Side-chain preferences of a minibinder against a Catellatospora protein

The target is a lantibiotic dehydratase N-terminal domain-containing protein from Catellatospora: MTGPARRPGPAGHTSSGGEARQPDPADQPGGLARRQEELVRSLVAGAVTPQGFDPGAVAATRDALLRKRAEEVARHWPRLAASAASHQGGWPAAFGAWASGRAPQGSLRDGWDYSRALPPRDPAAARELALRELLWAYDGLTAPKPRRGPALRLHAGELFVRWRGRALTRPLRRAR

The starting design is a helical minibinder of 64 residues: MTKKEFKKELKKMAGDFASVNYFIDDDEPLDQLYKAYESGYTAKEVYDALAGFIRKELEKEGLQ

The predicted pose of the binder on its target:
């Protein structure tokens, strides 16, 4: 009696030949669509690779997509991207390490979220961020929106001013 | 001085200069001007930077 069936909750596998083979989920109507959806999530958001796909091929595709995203971010954030030139693998590697597992939110927002997580130490990249803060309202919760009213930003002894679609900087001068 | 007192100082310098008052009367730009004061600039230095920018931009419009 030590081997009564693992029948109570045959959740325990009774490997007797009484079980019919279950079809592969991909063989069901709609199963292929689900698998394709899972693959897209793996490629763009870093979800696990669905069964039935080559993990090496999925990883290579994911890496290529991350490099493409990095190039698009660099077009919106050229000084941020340039600040990573000495990083092993350059900007694509620096961005890719951060962006892996994060769904894209657009190039402007992605570069901003990168900079919020990894504040730029390079002065040109930090100044670029201050200029974006002058031109765009962004709270980290929704997509950045163009500012409509007057805007000012103090950065590194400069006053950045946006007025009527014009942006200039003025050094703050100390009076004696 | 407090931000309220700082705003009052800026408005005294601006008088009826509408384009400068446009920035001073908006809380967000005023917050940035006050941060410059908190970092060690005088109210006059902050005013001169803002008003200098606005005067230069108005001069360009008047030349067009």
């Amino acid at each position: 009696m030590t081997g009564p069936a693992r029948r109570p909750g045959p959740a325990g596998h009774t490997s007797s030949g009484g079980e019919a083979r279950q079809p592969d989920p991909a063989d069901q109507p709609g199963g292929l669509a689900r698998r394709q959806e899972e693959l897209v999530r793996s490629l763009v958001a870093g979800a696990v690779t669905p069964q039935g796909f080559d993990p090496g091929a999925v990883a290579a595709t994911r890496d290529a997509l991350l490099r493409k995203r990095a190039e698009e971010v660099a077009r919106h954030w050229p000084r941020l991207a340039a600040s990573a030139a000495s990083h092993q693998g350059g900007w694509p590697a620096a961005f890719g390490a951060w962006a892996s597992g994060r769904a894209p939110q657009g190039s402007l927002r992605d570069g901003w979220d990168y900079s919020r997580a990894l504040p730029p130490r390079d002065p040109a990249a930090a100044r670029e961020l201050a200029l974006r803060e002058l031109l765009w309202a962004y709270d980290g919760l929704t997509a950045p929106k163009p500012r409509r009213g007057p805007a000012l930003r103090l950065h590194a002894g400069e006053l950045f001013v946006r007025w009527r679609g014009r942006a200039l900087t003025r050094p703050l001068r100390r009076a004696r | 001085m407090t931000k309220k007192e700082f705003k009052k100082e800026l408005k005294k310098m601006a008088g009826d200069f509408a384009s400068v008052n446009y920035f001073i009367d908006d809380d967000e730009p005023l917050d940035q001007l006050y941060k410059a004061y908190e970092s060690g600039y005088t109210a006059k230095e902050v005013y001169d930077a803002l008003a200098g920018f606005i005067r230069k931009e108005l001069e360009k419009e008047g030349l067009q």

The site lies on strands and loops near the target's C terminus. There, P150, L152, L154, L159, V161, W163, L168 and L172 offer hydrophobic surface, accompanied by arginines such as R147, R164, R166, R170 and R174. The binder meets them mainly through helices 2, 3 and 4. All structures and binding outcomes described here are computed, not measured. Each trial is compared with the template, meaning the best design so far, which is initially the starting design.

Taken on its own, Y41N is predicted to disfavor binding strongly. In the template, Y41 extends from the loop before helix 4 to lie against target L172 and R174. Asparagine is probably too small to cover that surface, although the variant has no reliable bound structure in which to check this.

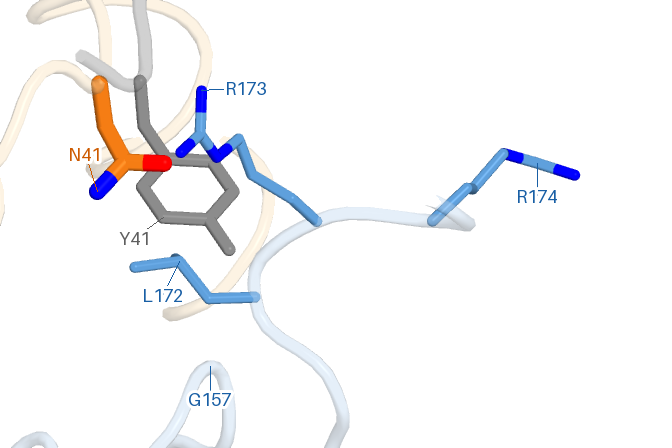
Y41N near target G157, L172, R173 and R174, with the old side chain in gray, the new one in orange and target residues in blue. Only one of the repeated predictions is pictured each time, with dashes for its possible hydrogen bonds; the description keeps to bonds found in a majority of the models.

Predicted binding under Y41Q is severely impaired. Glutamine reaches further than asparagine, yet the binder again cannot be placed with confidence. The two trials suggest that an amide of either length is a poor substitute for the aromatic ring.

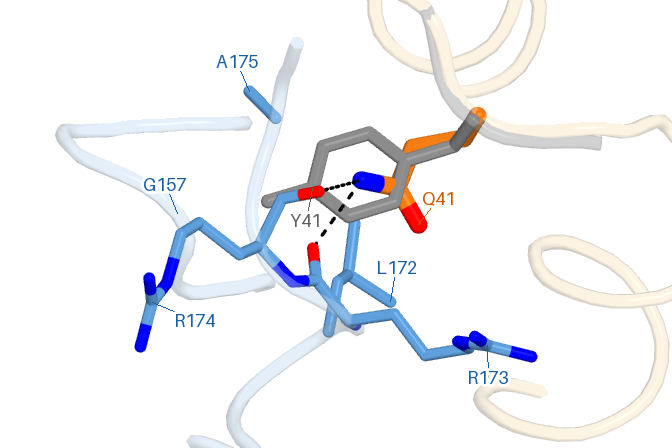
Y41Q beside target G157 and L172 to A175.

The next mutation, E61S, gives a binder expected to be about as tight as the template. E61, on helix 4, forms salt bridges with target R164 and R166, whereas serine only grazes R164. These ion pairs seem to add little, perhaps because water competes for them. The template keeps E61.

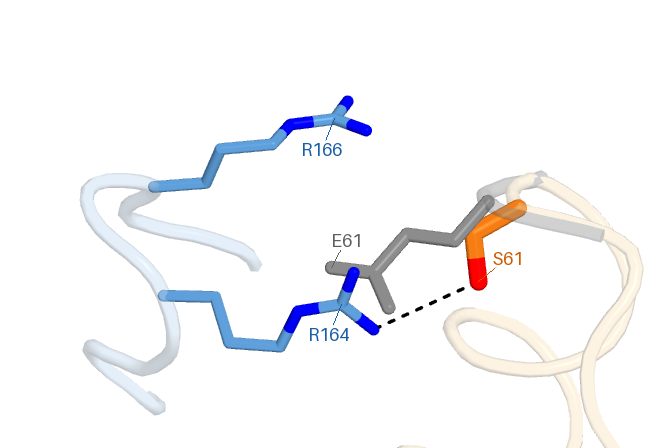
E61S with target R164 and R166.

With F23Q, modelled binding weakens sharply. F23 projects from helix 2 onto target P150, L152, V161 and W163, and the glutamine variant yields no dependable pose. The likely cost is the exchange of a broad nonpolar face for a polar group that is hard to bury.

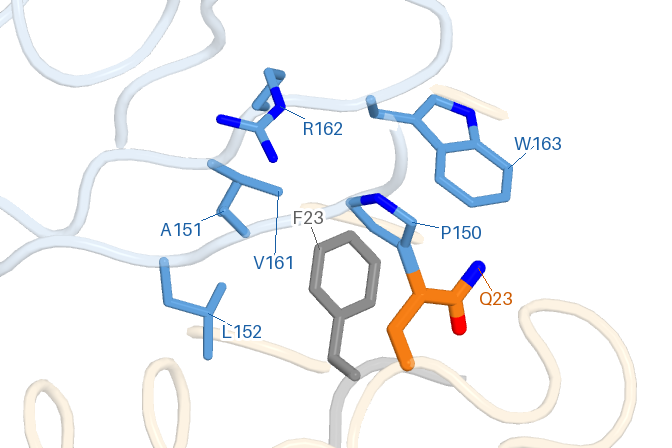
F23Q among target P150 to L152 and V161 to W163.

Taken together, P29S+K56E is predicted to favor binding strongly, and the variant becomes the template. On helix 3, P29 contacts target P150 and L152, while serine retains only L152. On helix 4, K56 has no lasting partner, but glutamate forms a salt bridge with target R170. Reversing a charge beside an arginine is a plausible source of the gain, but neither mutation is tested alone, so the credit belongs to the pair.

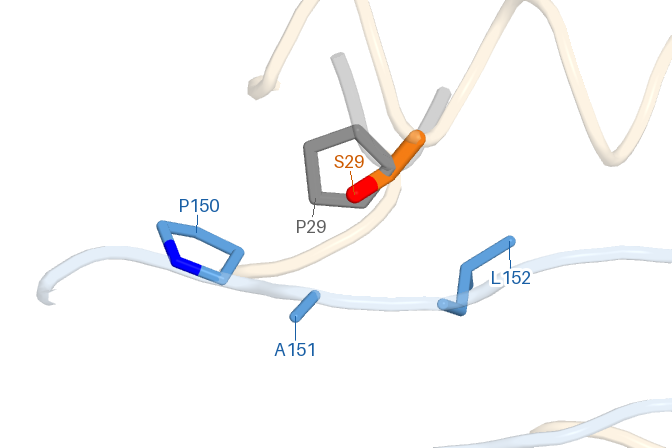
P29S beside target P150, A151 and L152.

Computed binding under Q32S is impaired. Q32, on helix 3, rests against target L152 and R153 and hydrogen bonds to the backbone of L154. Serine keeps the same packing partners but bonds to the backbone of L152 instead. Glutamine's longer reach along the strand apparently has a value that the replacement bond does not match.

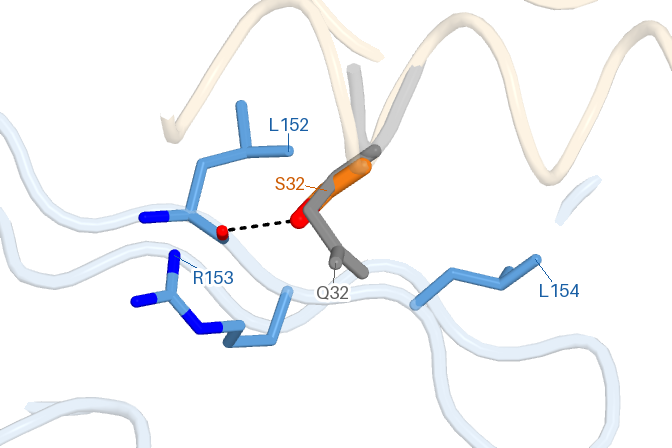
Q32S along target L152, R153 and L154.

The trial of E28W+S29F gives a binder predicted to be far looser than the template. On helix 3, tryptophan trades the salt bridge between E28 and target R147 for contact with A151 and L152, while phenylalanine extends position 29 from L152 onto P150 and A151. Binder A49 also gains contact with target L172. However, binder D26 leaves target P150, and Q32 loses its bond to the L154 backbone. The bulky rings may displace useful interactions, though their separate effects are unknown.

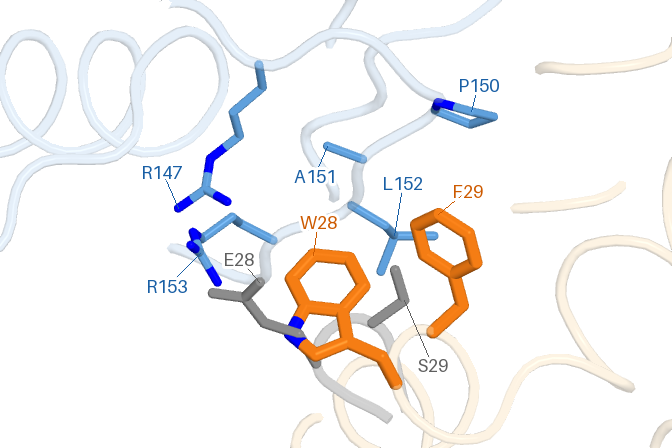
E28W+S29F with target R147 and P150 to R153.

With F23M+Y41E, predicted binding weakens greatly, and no trustworthy complex emerges. The pair removes both the ring that faces target W163 and its neighbors and the ring that lies on L172 and R174. Methionine is hydrophobic and glutamate could in principle pair with arginine, but together they do not appear to replace the aromatic packing.

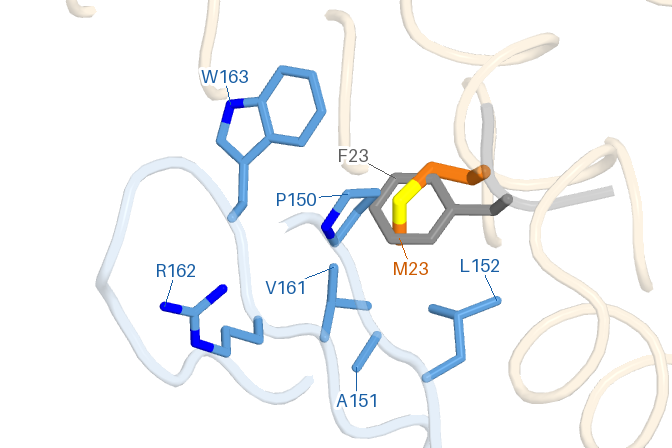
F23M among target P150 to L152 and V161 to W163.

On its own, L50F is computed to disfavor binding heavily. L50, on helix 4, only brushes target L152, L159 and V161. Phenylalanine sits more fully against L152 and L159, but binder S19 loses contact with target W163. The larger ring may act as a wedge, improving local contact at the expense of the overall fit.

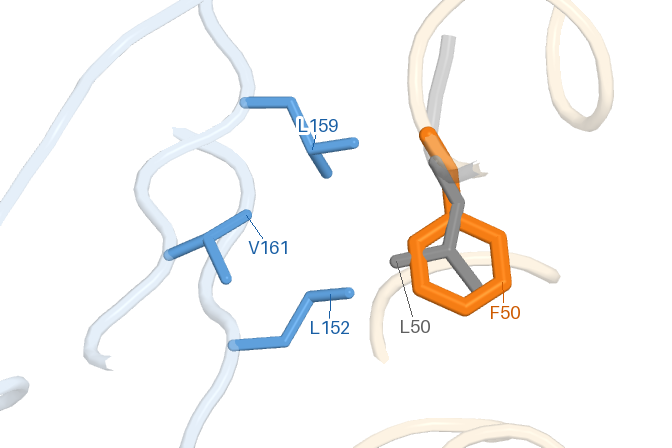
L50F facing target L152, L159 and V161.

Modelled binding under L33N is greatly impaired. L33, on helix 3, lies against target L152 and L159, and with asparagine the binder's placement becomes uncertain. A polar amide presumably gives up water here without finding a hydrogen bond partner among the leucine side chains.

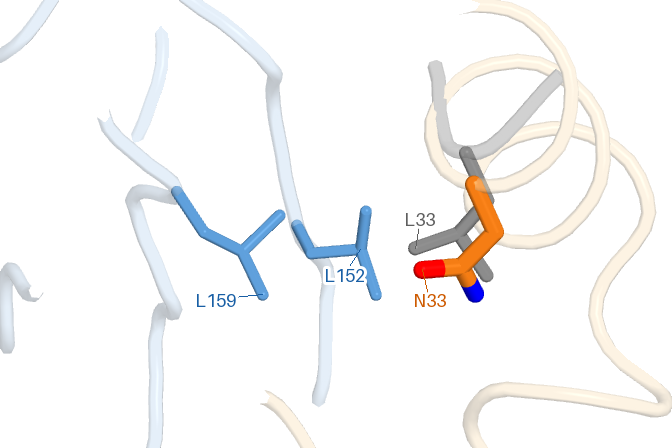
L33N with target L152 and L159.

Evaluated next, Y22W+L50M gives a looser predicted binder than the template. Tryptophan on helix 2 contacts target P150 just as tyrosine does, and methionine remains at the fringe of L152 and L159. Binder F23 picks up target A151, while D26 loses P150. These modest shifts do not clearly explain the decline or assign it to either mutation.

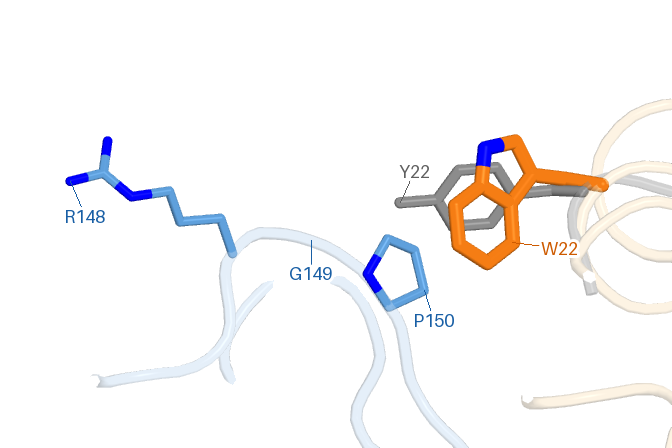
Y22W beside target R148, G149 and P150.

With F53I, predicted binding improves, and the mutation joins P29S+K56E in the template. F53, on helix 4, contacts target L159, V161, L168, T169 and R170, and isoleucine keeps all but L159. Since it gains no partner, the contacts alone do not account for the result. A compact, branched side chain may simply sit more comfortably against the strands.

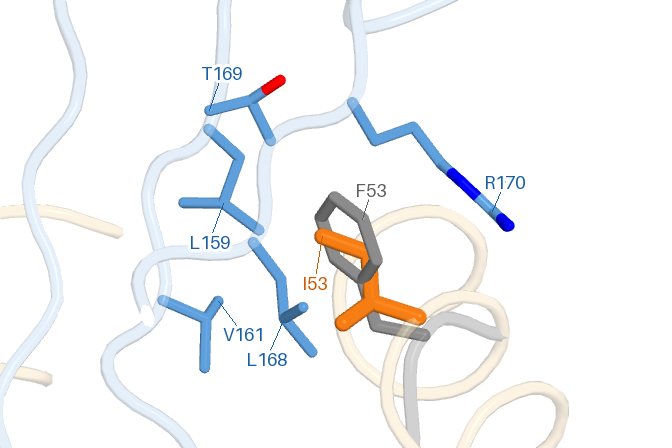
F53I against target L159, V161 and L168 to R170.

Taken alone, L63D appears neutral for computed binding and is not carried forward. Position 63 lies in the binder's terminal loop, where neither leucine nor aspartate holds a persistent contact. Negative charge by itself seems to offer little without a target arginine to pair with.

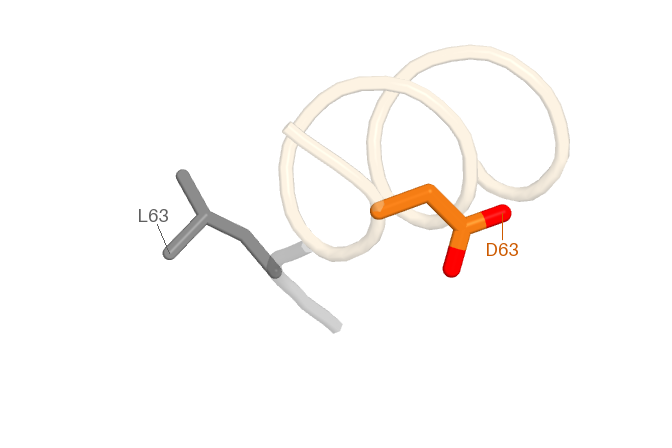
L63D, with the old binder overlaid on the new pose and no target residue near enough to draw.

Predicted binding under F23Y is improved, and this variant becomes the template. Tyrosine preserves the ring's contacts with target P150, A151, L152, V161 and W163 and adds a hydrogen bond to the backbone of R162. Elsewhere, binder L50 settles onto target L152 and I53 loses V161. The contrast with F23Q suggests that a polar group helps here when it has a partner and the aromatic ring remains.

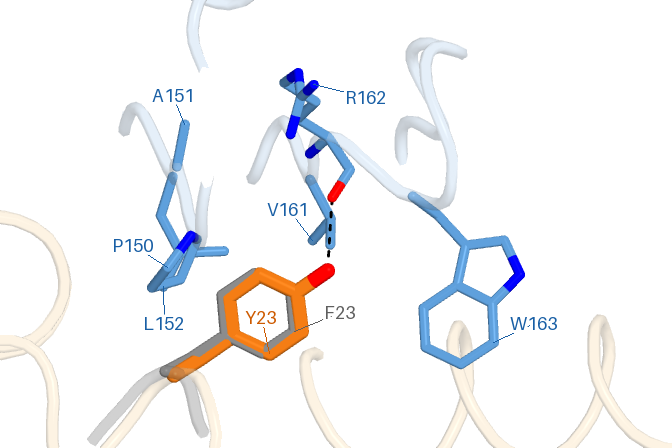
F23Y among target P150 to L152 and V161 to W163.

The combination E45D+L50I yields a binder expected to be about as tight as the template, which stays unchanged. On helix 4, E45 lies along target R173, R174 and A175 and hydrogen bonds to the A175 backbone, whereas the shorter aspartate only skims this loop. Isoleucine at position 50 keeps target L152 but loses L159, and binder Y41 gains R173. Either the lost contacts matter little or the changes offset one another.

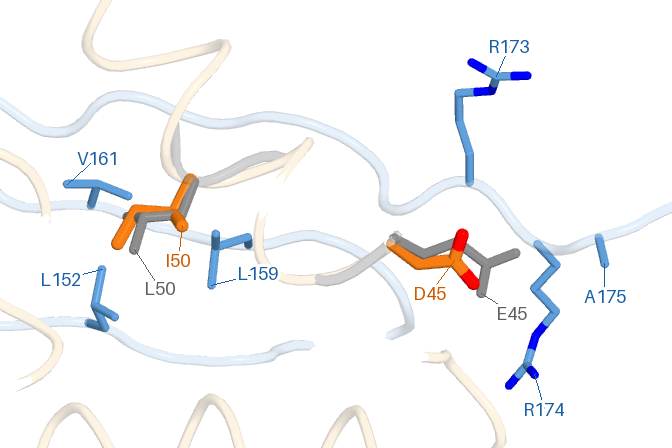
E45D+L50I with target L152, L159, V161 and R173 to A175.

With A49V, modelled binding holds steady, and the template retains alanine. A49, on helix 4, scarcely reaches target L159, R170 and L172. Valine makes fuller contact with them, while binder E45 loses R173. The position seems to have room for a slightly larger residue without benefiting from it.

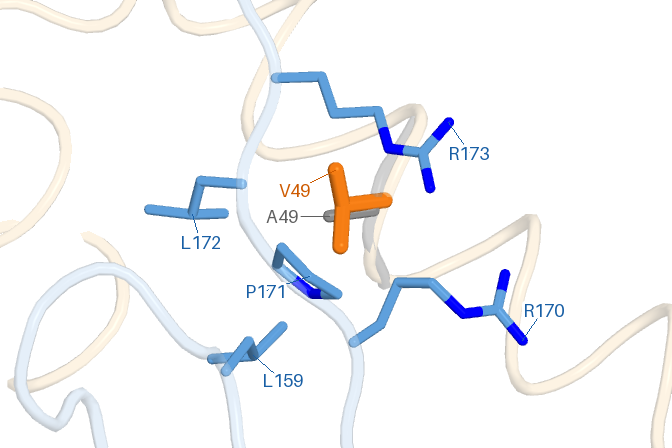
A49V near target L159 and R170 to R173.

The best design overall carries F23Y+P29S+F53I+K56E and has a confidently modelled interface, with predicted binding far better than that of the starting design: MTKKEFKKELKKMAGDFASVNYYIDDDESLDQLYKAYESGYTAKEVYDALAGIIREELEKEGLQ

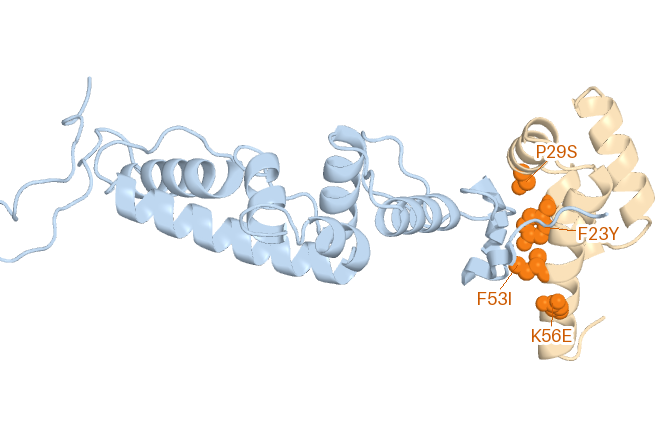
The final complex, with the target in pale blue, the binder in pale orange and side chains that differ from the start as orange spheres.

Against this target, the predictions favor a closely fitted hydrophobic interface supported by well-placed polar groups. Binder positions 23, 33 and 41 appear to carry much of it. Position 23 prefers an aromatic ring, ideally tyrosine reaching the target's R162 backbone. Position 33 prefers leucine against target L152 and L159, and position 41 tyrosine against L172 and R174. Around these, the predictions favor glutamine at 32 for its reach to the L154 backbone, isoleucine over phenylalanine at 53, and serine at 29 together with a glutamate at 56 that pairs with target R170.

Binder positions 49, 61 and 63 tolerate the substitutions tried, as do 45 and 50 when changed together to aspartate and isoleucine. The predictions argue against amides at 23, 33 or 41, serine at 32, phenylalanine at 50, large rings at both 28 and 29, and the pairs Y22W+L50M and F23M+Y41E. Added bulk is best avoided where it would cost interactions that the binder already makes.